Substitutions in a nanobody directed at a DUF424 protein

The target is a DUF424 domain-containing protein from Methanosarcinaceae: MYLKIYKNGGHVLVAACDKEVLGKALKHGNSVVEINEAFYGEELASEEELQKALEEATTANLFGEKTIKCAIKCGLIDPDSVIVIDCVPHAQAFRV

The starting binder is a nanobody: QVQLQESGGGLVQAGGSLRLSCTTSGFTNINGINSWFRQAPGEEREFVGAISNLGGNTDYADSVKGRFTISRDNAKNTFYLQMNSLKTEDTAVYYCAKMVIGLIGSTYGFEYYWGQGTQVTVSS

Structure prediction before any mutation:
């Protein structure tokens, strides 16, 4: 999984995605959501590293089946809140 | 240029309801979060709740769970805070905010954009 952490003014955003979805441009209605490498992927991370990052996050933005399964196991994501954008699972967590 | 504007604030008796609106314009990046915050006099600004701009998941501060509901209407570029069962402790200036993620200026990150605030006063 790719993982990048952003901190600004007491807010901590965890951006993470599956390796195979990085760089994809996903159709969402009449718009496009890009899984941008510069935003989501700094380095490959383990499931354990993702879990640790999510414990400190105030928000999370997640793409991909493996990444989201990890967040569900951590109790951060309700499976019913997961949406699919152009065949890629997506979820956001708030105040984790 | 981006803008957020709150409306719907006012005076209400305890146990009453209000619906706040946040109308947005100028946002082209759809990956983000629509949020409500509030600030009582002499207090720090506190999180009230949020809704994803891409999907339907929401989150709320414990103090408002079960009483407040956030919704959005992307066709109108508007998101809402329905406040029910209001308490005097809910008296505050309510701010809408939009967190945008991705390219911010020349760097990648995230940024909060804020409305001007609307006063909500709950009297006993």
């Amino acid at each position: 999984m790719y993982l990048k952490i952003y901190k600004n003014g007491g807010h901590v955003l965890v951006a993470a995605c599956d390796k195979e979805v990085l760089g994809k441009a996903l159709k969402h209605g009449n718009s496009v959501v890009e899984i941008n490498e510069a935003f989501y992927g700094e380095e490959l991370a383990s499931e354990e590293e993702l879990q640790k990052a999510l414990e400190e996050a105030t928000t999370a933005n997640l793409f991909g089946e493996k990444t989201i399964k990890c967040a569900i196991k951590c109790g951060l994501i309700d499976p019913d809140s997961v949406i699919v954008i152009d065949c890629v699972p997506h979820a956001q967590a708030f105040r984790v | 240029q981006v803008q957020l504007q709150e409306s719907g604030g006012g005076l209400v008796q305890a146990g009453g309801s209000l619906r706040l609106s946040c109308t947005t314009s100028g946002f082209t990046n759809i990956n983000g979060i629509n949020s409500w915050f509030r600030q009582a006099p002499g207090e720090e600004r506190e999180f009230v709740g949020a809704i994803s701009n891409l999907g339907g998941n929401t989150d709320y501060a414990d103090s408002v769970k079960g009483r407040f509901t956030i919704s959005r209407d992307n066709a109108k570029n508007t998101f809402y805070l329905q406040m029910n069962s209001l308490k005097t402790e809910d008296t505050a200036v309510y701010y809408c905010a939009k967190m945008v993620i991705g390219l911010i200026g020349s760097t990648y990150g995230f940024e909060y954009y804020w409305g001007q605030g609307t006063q909500v006063t709950v009297s006993s």

Residues are numbered sequentially along each chain, not by an antibody scheme. All structures and effects described here are computed predictions rather than measurements.

The site consists largely of target strands. The binder's CDR1 and CDR2 loops gather around target Gln92 and Phe94 and reach target His28, Val33 and Asn61. In CDR3, Ile101 and Tyr108 meet target Phe39, while Phe110 lies across the target segment from Tyr6 to Leu13. Each mutant is made from the best design so far, called the parent sequence.

1. Mutant S52R/Y112F is predicted to be an improved binder and becomes the parent sequence. Binder Ser52 hydrogen-bonds to target Gln92, and Arg52 bonds to that residue's backbone. Binder Phe112 keeps the tyrosine's contact with target His11 and adds target Phe94. Removing the hydroxyl may suit this aromatic neighbourhood, but either substitution could account for the gain.

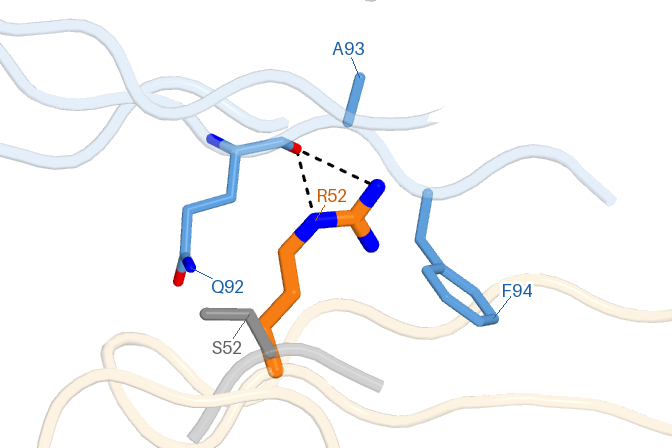
S52R beside target Gln92, Ala93 and Phe94, with the old side chain gray, the new one orange and target residues blue. In every panel, a dashed line is a polar contact in that particular model; only those that persist from model to model count as bonds in the text.

2. In the F110W/F112Y mutant, modelled binding is far weaker than in the parent sequence. Binder Phe110 normally rests against target Tyr6, Lys7, Asn8, His11 and Leu13, but the mutant cannot be placed reliably. The larger indole may fit poorly there, although the restored hydroxyl at binder position 112 could also contribute.

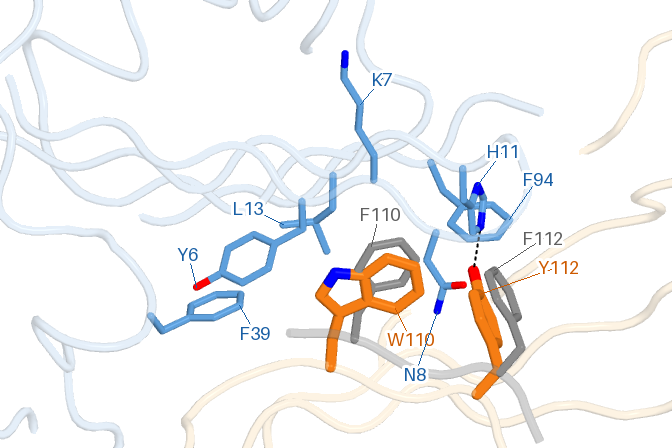
F110W and F112Y with target residues including Tyr6, His11, Leu13 and Phe94.

3. With G109A in place, the target is predicted to be engaged far worse. Binder Gly109 only grazes target Tyr6 and Phe39, and the alanine mutant yields no dependable complex. The loop may need a backbone shape that glycine allows, or may lack room for a methyl group.

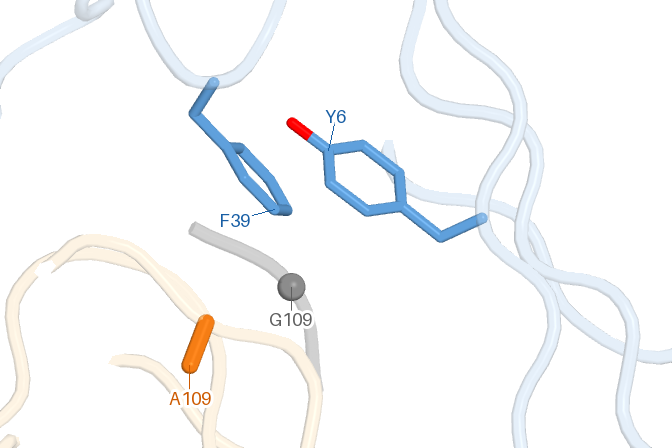
G109A with target Tyr6 and Phe39.

4. With G32S introduced, predicted affinity falls. Binder Gly32 brushes target Gln92, whereas serine makes no lasting contact, and binder Arg52 gains a hydrogen bond to the backbone of target Ser81. These contacts do not explain the decline.

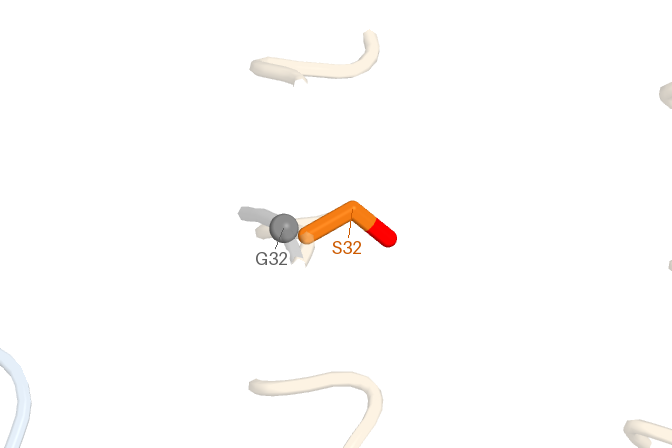
G32S, with no target residue near enough to draw.

5. Mutant G55S is predicted to be about equivalent to the parent sequence and is not kept. Binder Ser55 packs against target Ile83, which glycine hardly reaches, and binder Asn57 gains a hydrogen bond to the backbone of target Ser81. Binder Ile101 loses target Asn61, perhaps offsetting these additions.

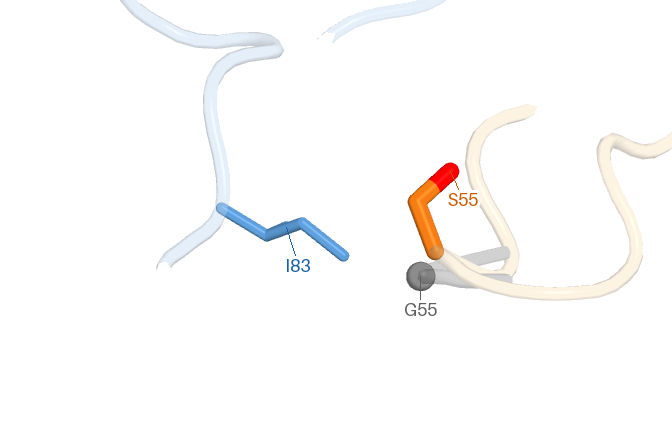
G55S with target Ile83.

6. In the M99L/L103Q mutant, computed binding is stronger, and both substitutions are carried forward. Binder Leu99 retains methionine's contact with target Thr59 and adds target Phe94, plausibly because a branched, less flexible hydrocarbon sits well against the ring. Binder position 103 has no stable contact before or after, though its contribution cannot be excluded.

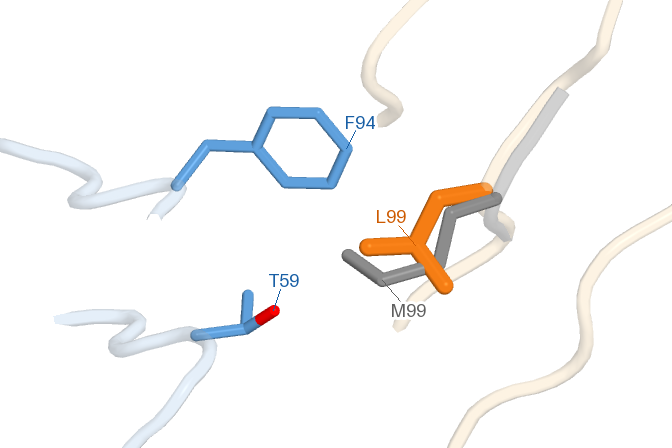
M99L with target Thr59 and Phe94.

7. With G102L in place, the target is expected to be engaged worse than by the parent sequence. Leucine, like glycine, merely skims target Phe39. Meanwhile binder Ile101 loses its packing with target Asn61, and binder Tyr108 with target Tyr6 and Asn36. The added bulk seems to disturb its neighbours while supplying little itself.

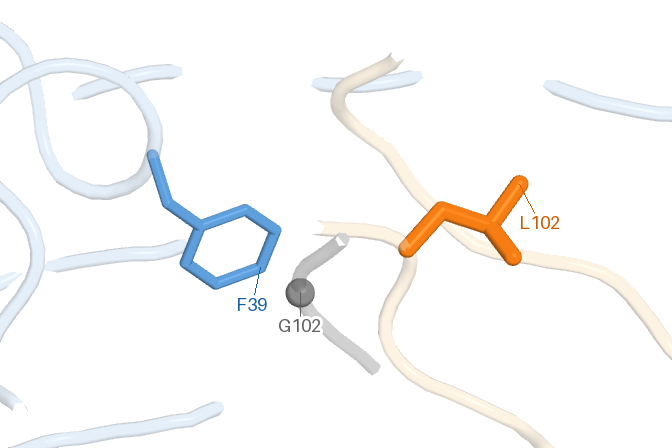
G102L with target Phe39.

8. With I30T and L54V introduced, predicted affinity falls sharply. Binder Ile30 lies against target Ser31 and Val33, whereas the smaller, more polar threonine holds neither. Binder Val54 keeps leucine's contact with target His28 and adds target Val33, but binder Asn57 leaves target Ser81. Lost packing is a plausible cause, though the two substitutions are not separated.

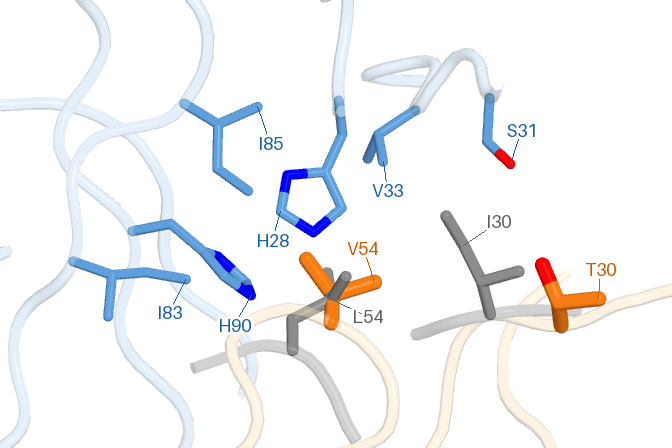
I30T and L54V with target residues including His28, Ser31 and Val33.

9. Mutant I101Y/F110W is predicted to be a severely compromised binder. Binder Tyr101 keeps isoleucine's contacts with target Phe39 and Asn61, adds target Leu13 and Gln92, and hydrogen-bonds to target Thr59. Binder Trp110 also reaches that threonine but gives up target Tyr6, Lys7 and Asn8. Binder Ile33 and Ala50 both lose target Phe94, suggesting that the enlarged pair prises other parts of the interface apart.

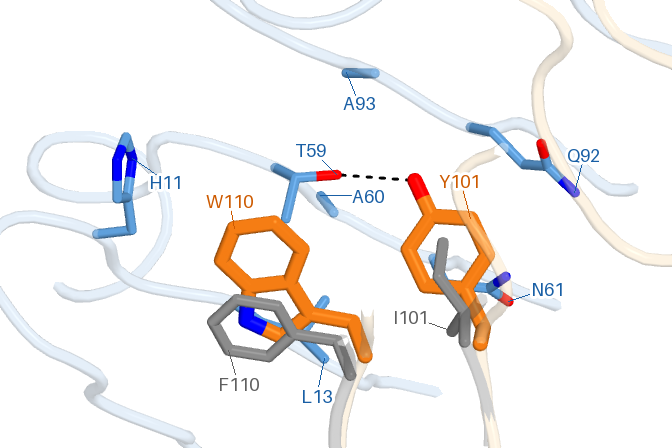
I101Y and F110W with target residues including His11, Leu13, Thr59 and Asn61.

10. In the G55S/I104V mutant, modelled binding is stronger, giving a new parent sequence. Binder Ser55 again settles against target Ile83, and binder Asn57 bonds to the backbone of target Ser81. Binder Leu54 trades packing against target His28 for a hydrogen bond from its own backbone, and gains target His90. Neither residue at binder position 104 contacts the target consistently. Since G55S alone is neutral in mutant 5, the gain may depend on I104V or on the changed background.

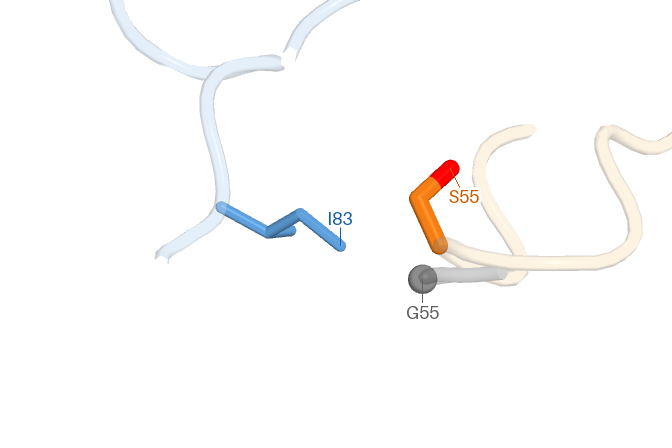
G55S with target Ile83.

11. With L54T in place, the target is predicted to be engaged far worse. Threonine adds hydrogen bonds to target His90 and Gln92 but lacks leucine's packing against target Val33, and binder Asn31 loses its hydrogen bond to target Asn61. Polar groups must shed water to pair, so the new bonds may not repay the lost hydrophobic contact.

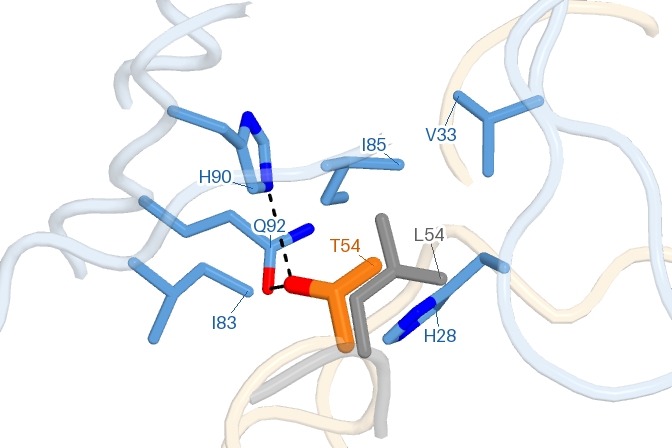
L54T with target residues including His28, Val33, His90 and Gln92.

12. With S55G and L99I introduced, computed affinity drops steeply. Binder Gly55 scarcely meets target Ile83, and the hydrogen bonds from binder Leu54 and Asn57 to target His28 and Ser81 disappear. Binder Ile99 keeps target Phe94 but loses target Thr59. Either a loosened CDR2 or isoleucine's branching near the backbone could be responsible, and new bonds to target Asn8 do not compensate.

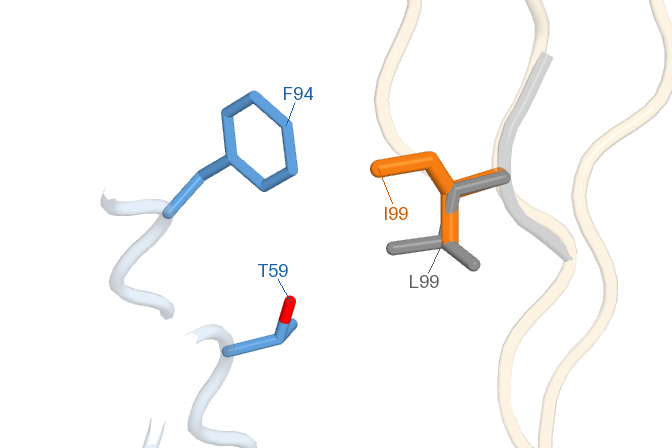
L99I with target Thr59 and Phe94.

13. Mutant S55R is predicted to be a much poorer binder. Binder Ser55 fits against target Ile83, whereas the arginine mutant gives no trustworthy arrangement. A long, charged side chain is probably hard to accommodate beside this hydrophobic residue.

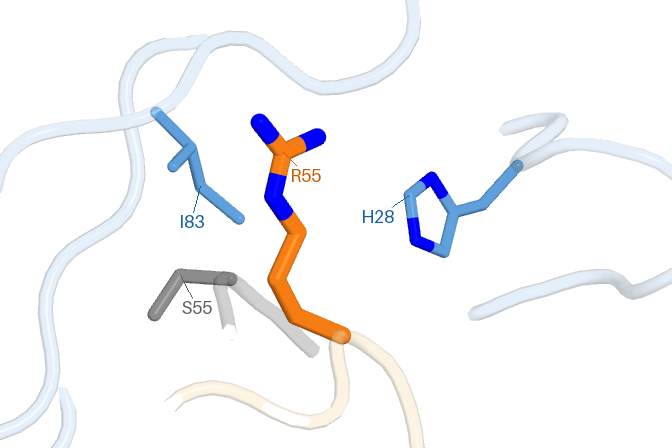
S55R with target His28 and Ile83.

14. In the I30Q/R52W mutant, modelled binding is far weaker. Binder Ile30 has only glancing contacts around target Ser31 in this parent sequence, and glutamine forms no stable ones. Binder Trp52 spreads over target Gln92, Ala93 and Phe94 but forfeits arginine's hydrogen bond to the Gln92 backbone. Binder Asn31 also loses its bond to target Asn61. The extra packing apparently cannot replace these bonds, although I30Q may share the cost.

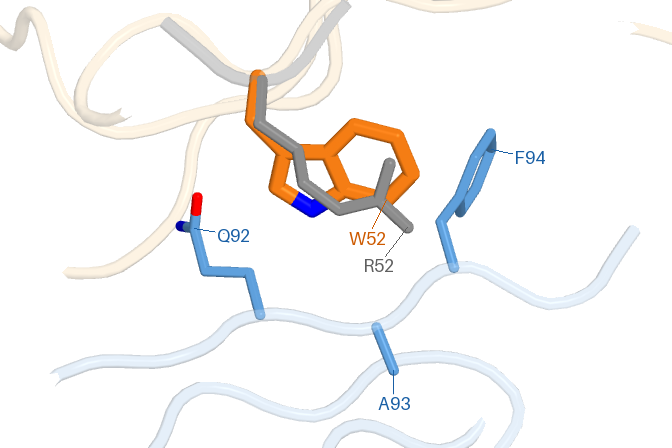
R52W with target Gln92, Ala93 and Phe94.

15. With G32S in place, the target is predicted to be engaged better, and the substitution is kept. Serine again has no persistent contact where glycine brushes target Gln92, but neighbouring binder Ile33 now packs against that residue, suggesting an indirect effect on the loop. The contrast with mutant 4 shows that a substitution's predicted effect can depend on the surrounding sequence.

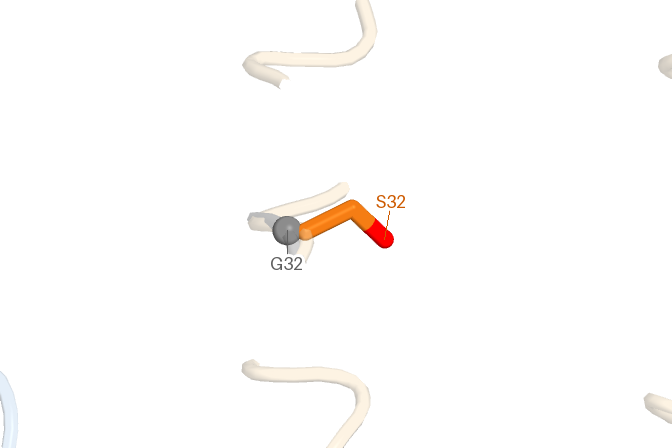
G32S, with no target residue near enough to draw.

16. With Y108G and F112Y introduced, predicted affinity falls greatly. Binder Tyr108 hydrogen-bonds to target Asn36 and covers target Ala38 and Phe39, whereas glycine only grazes target Tyr6. Binder Tyr112 keeps target His11 but loses target Phe94. Both substitutions remove aromatic packing, so both may contribute.

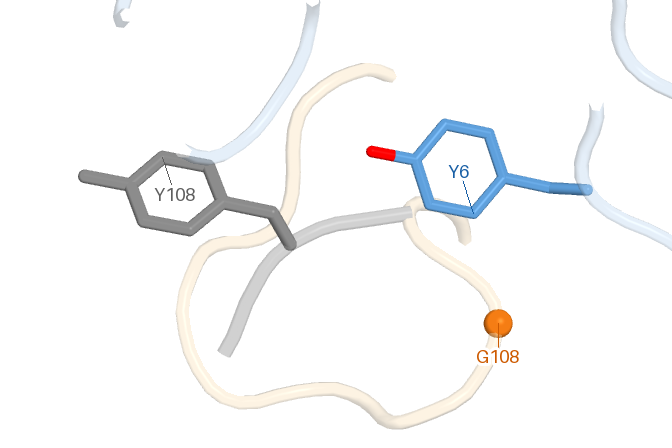
Y108G with target Tyr6, the old binder laid onto the new pose.

17. Mutant Y108V/F110V is predicted to be a badly compromised binder. Binder Val108 touches target Asn8 in place of target Asn36, Ala38 and Phe39. Binder Val110 retains target His11 and Leu13 but loses target Tyr6, Lys7 and Asn8. Valines are hydrophobic, but seem too short to span the surfaces that the rings cover.

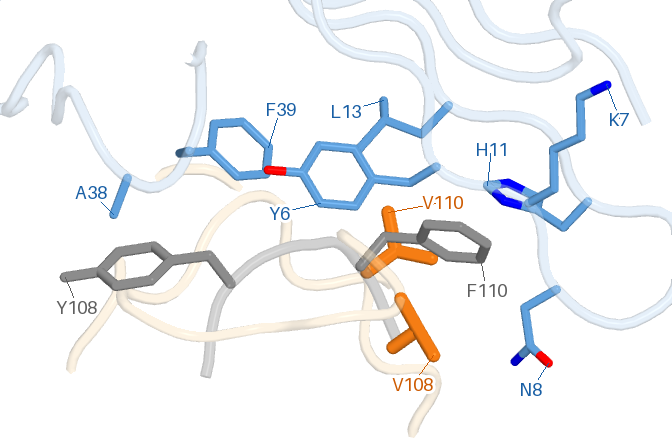
Y108V and F110V with target residues including Asn8, His11, Leu13 and Phe39.

The best design is mutant 15, which has a confidently modelled interface and is predicted to bind far better than the starting nanobody. It carries G32S, S52R, G55S, M99L, L103Q, I104V and Y112F: QVQLQESGGGLVQAGGSLRLSCTTSGFTNINSINSWFRQAPGEEREFVGAIRNLSGNTDYADSVKGRFTISRDNAKNTFYLQMNSLKTEDTAVYYCAKLVIGQVGSTYGFEFYWGQGTQVTVSS

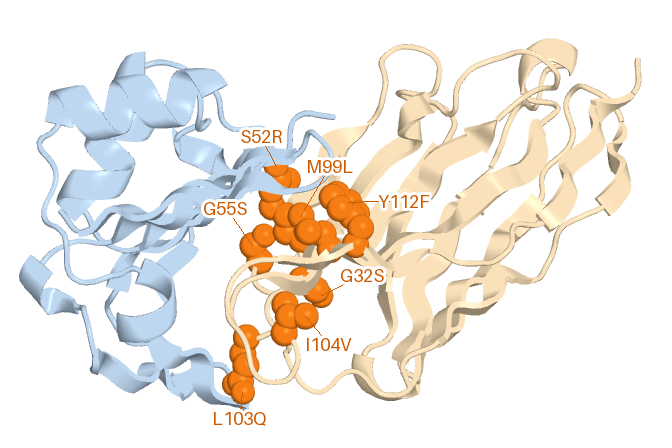
The final complex, with the target pale blue, the binder pale orange and side chains that differ from the start as orange spheres.

Against this target, the predictions favor closely fitted hydrophobic side chains supported by hydrogen bonds. Binder Ile33, Phe47, Ala50, Leu99 and Phe112 surround target Phe94. Binder Ile101 and Tyr108 cover target Phe39, and binder Phe110 supplies a ring that spans target Tyr6 to Leu13. CDR2 does best with arginine at 52 bonding to the backbone of target Gln92, hydrophobic leucine at 54, and a small serine at 55 beside target Ile83. The hydrogen bond from binder Asn31 to target Asn61 also appears worth preserving.

The predictions disfavor enlarging binder Gly102 or Gly109, placing threonine at 54, or placing arginine at 55. They also disfavor bulkier rings at binder positions 52, 101 and 110, and the loss of rings at 108 and 110, although that evidence comes only from paired substitutions.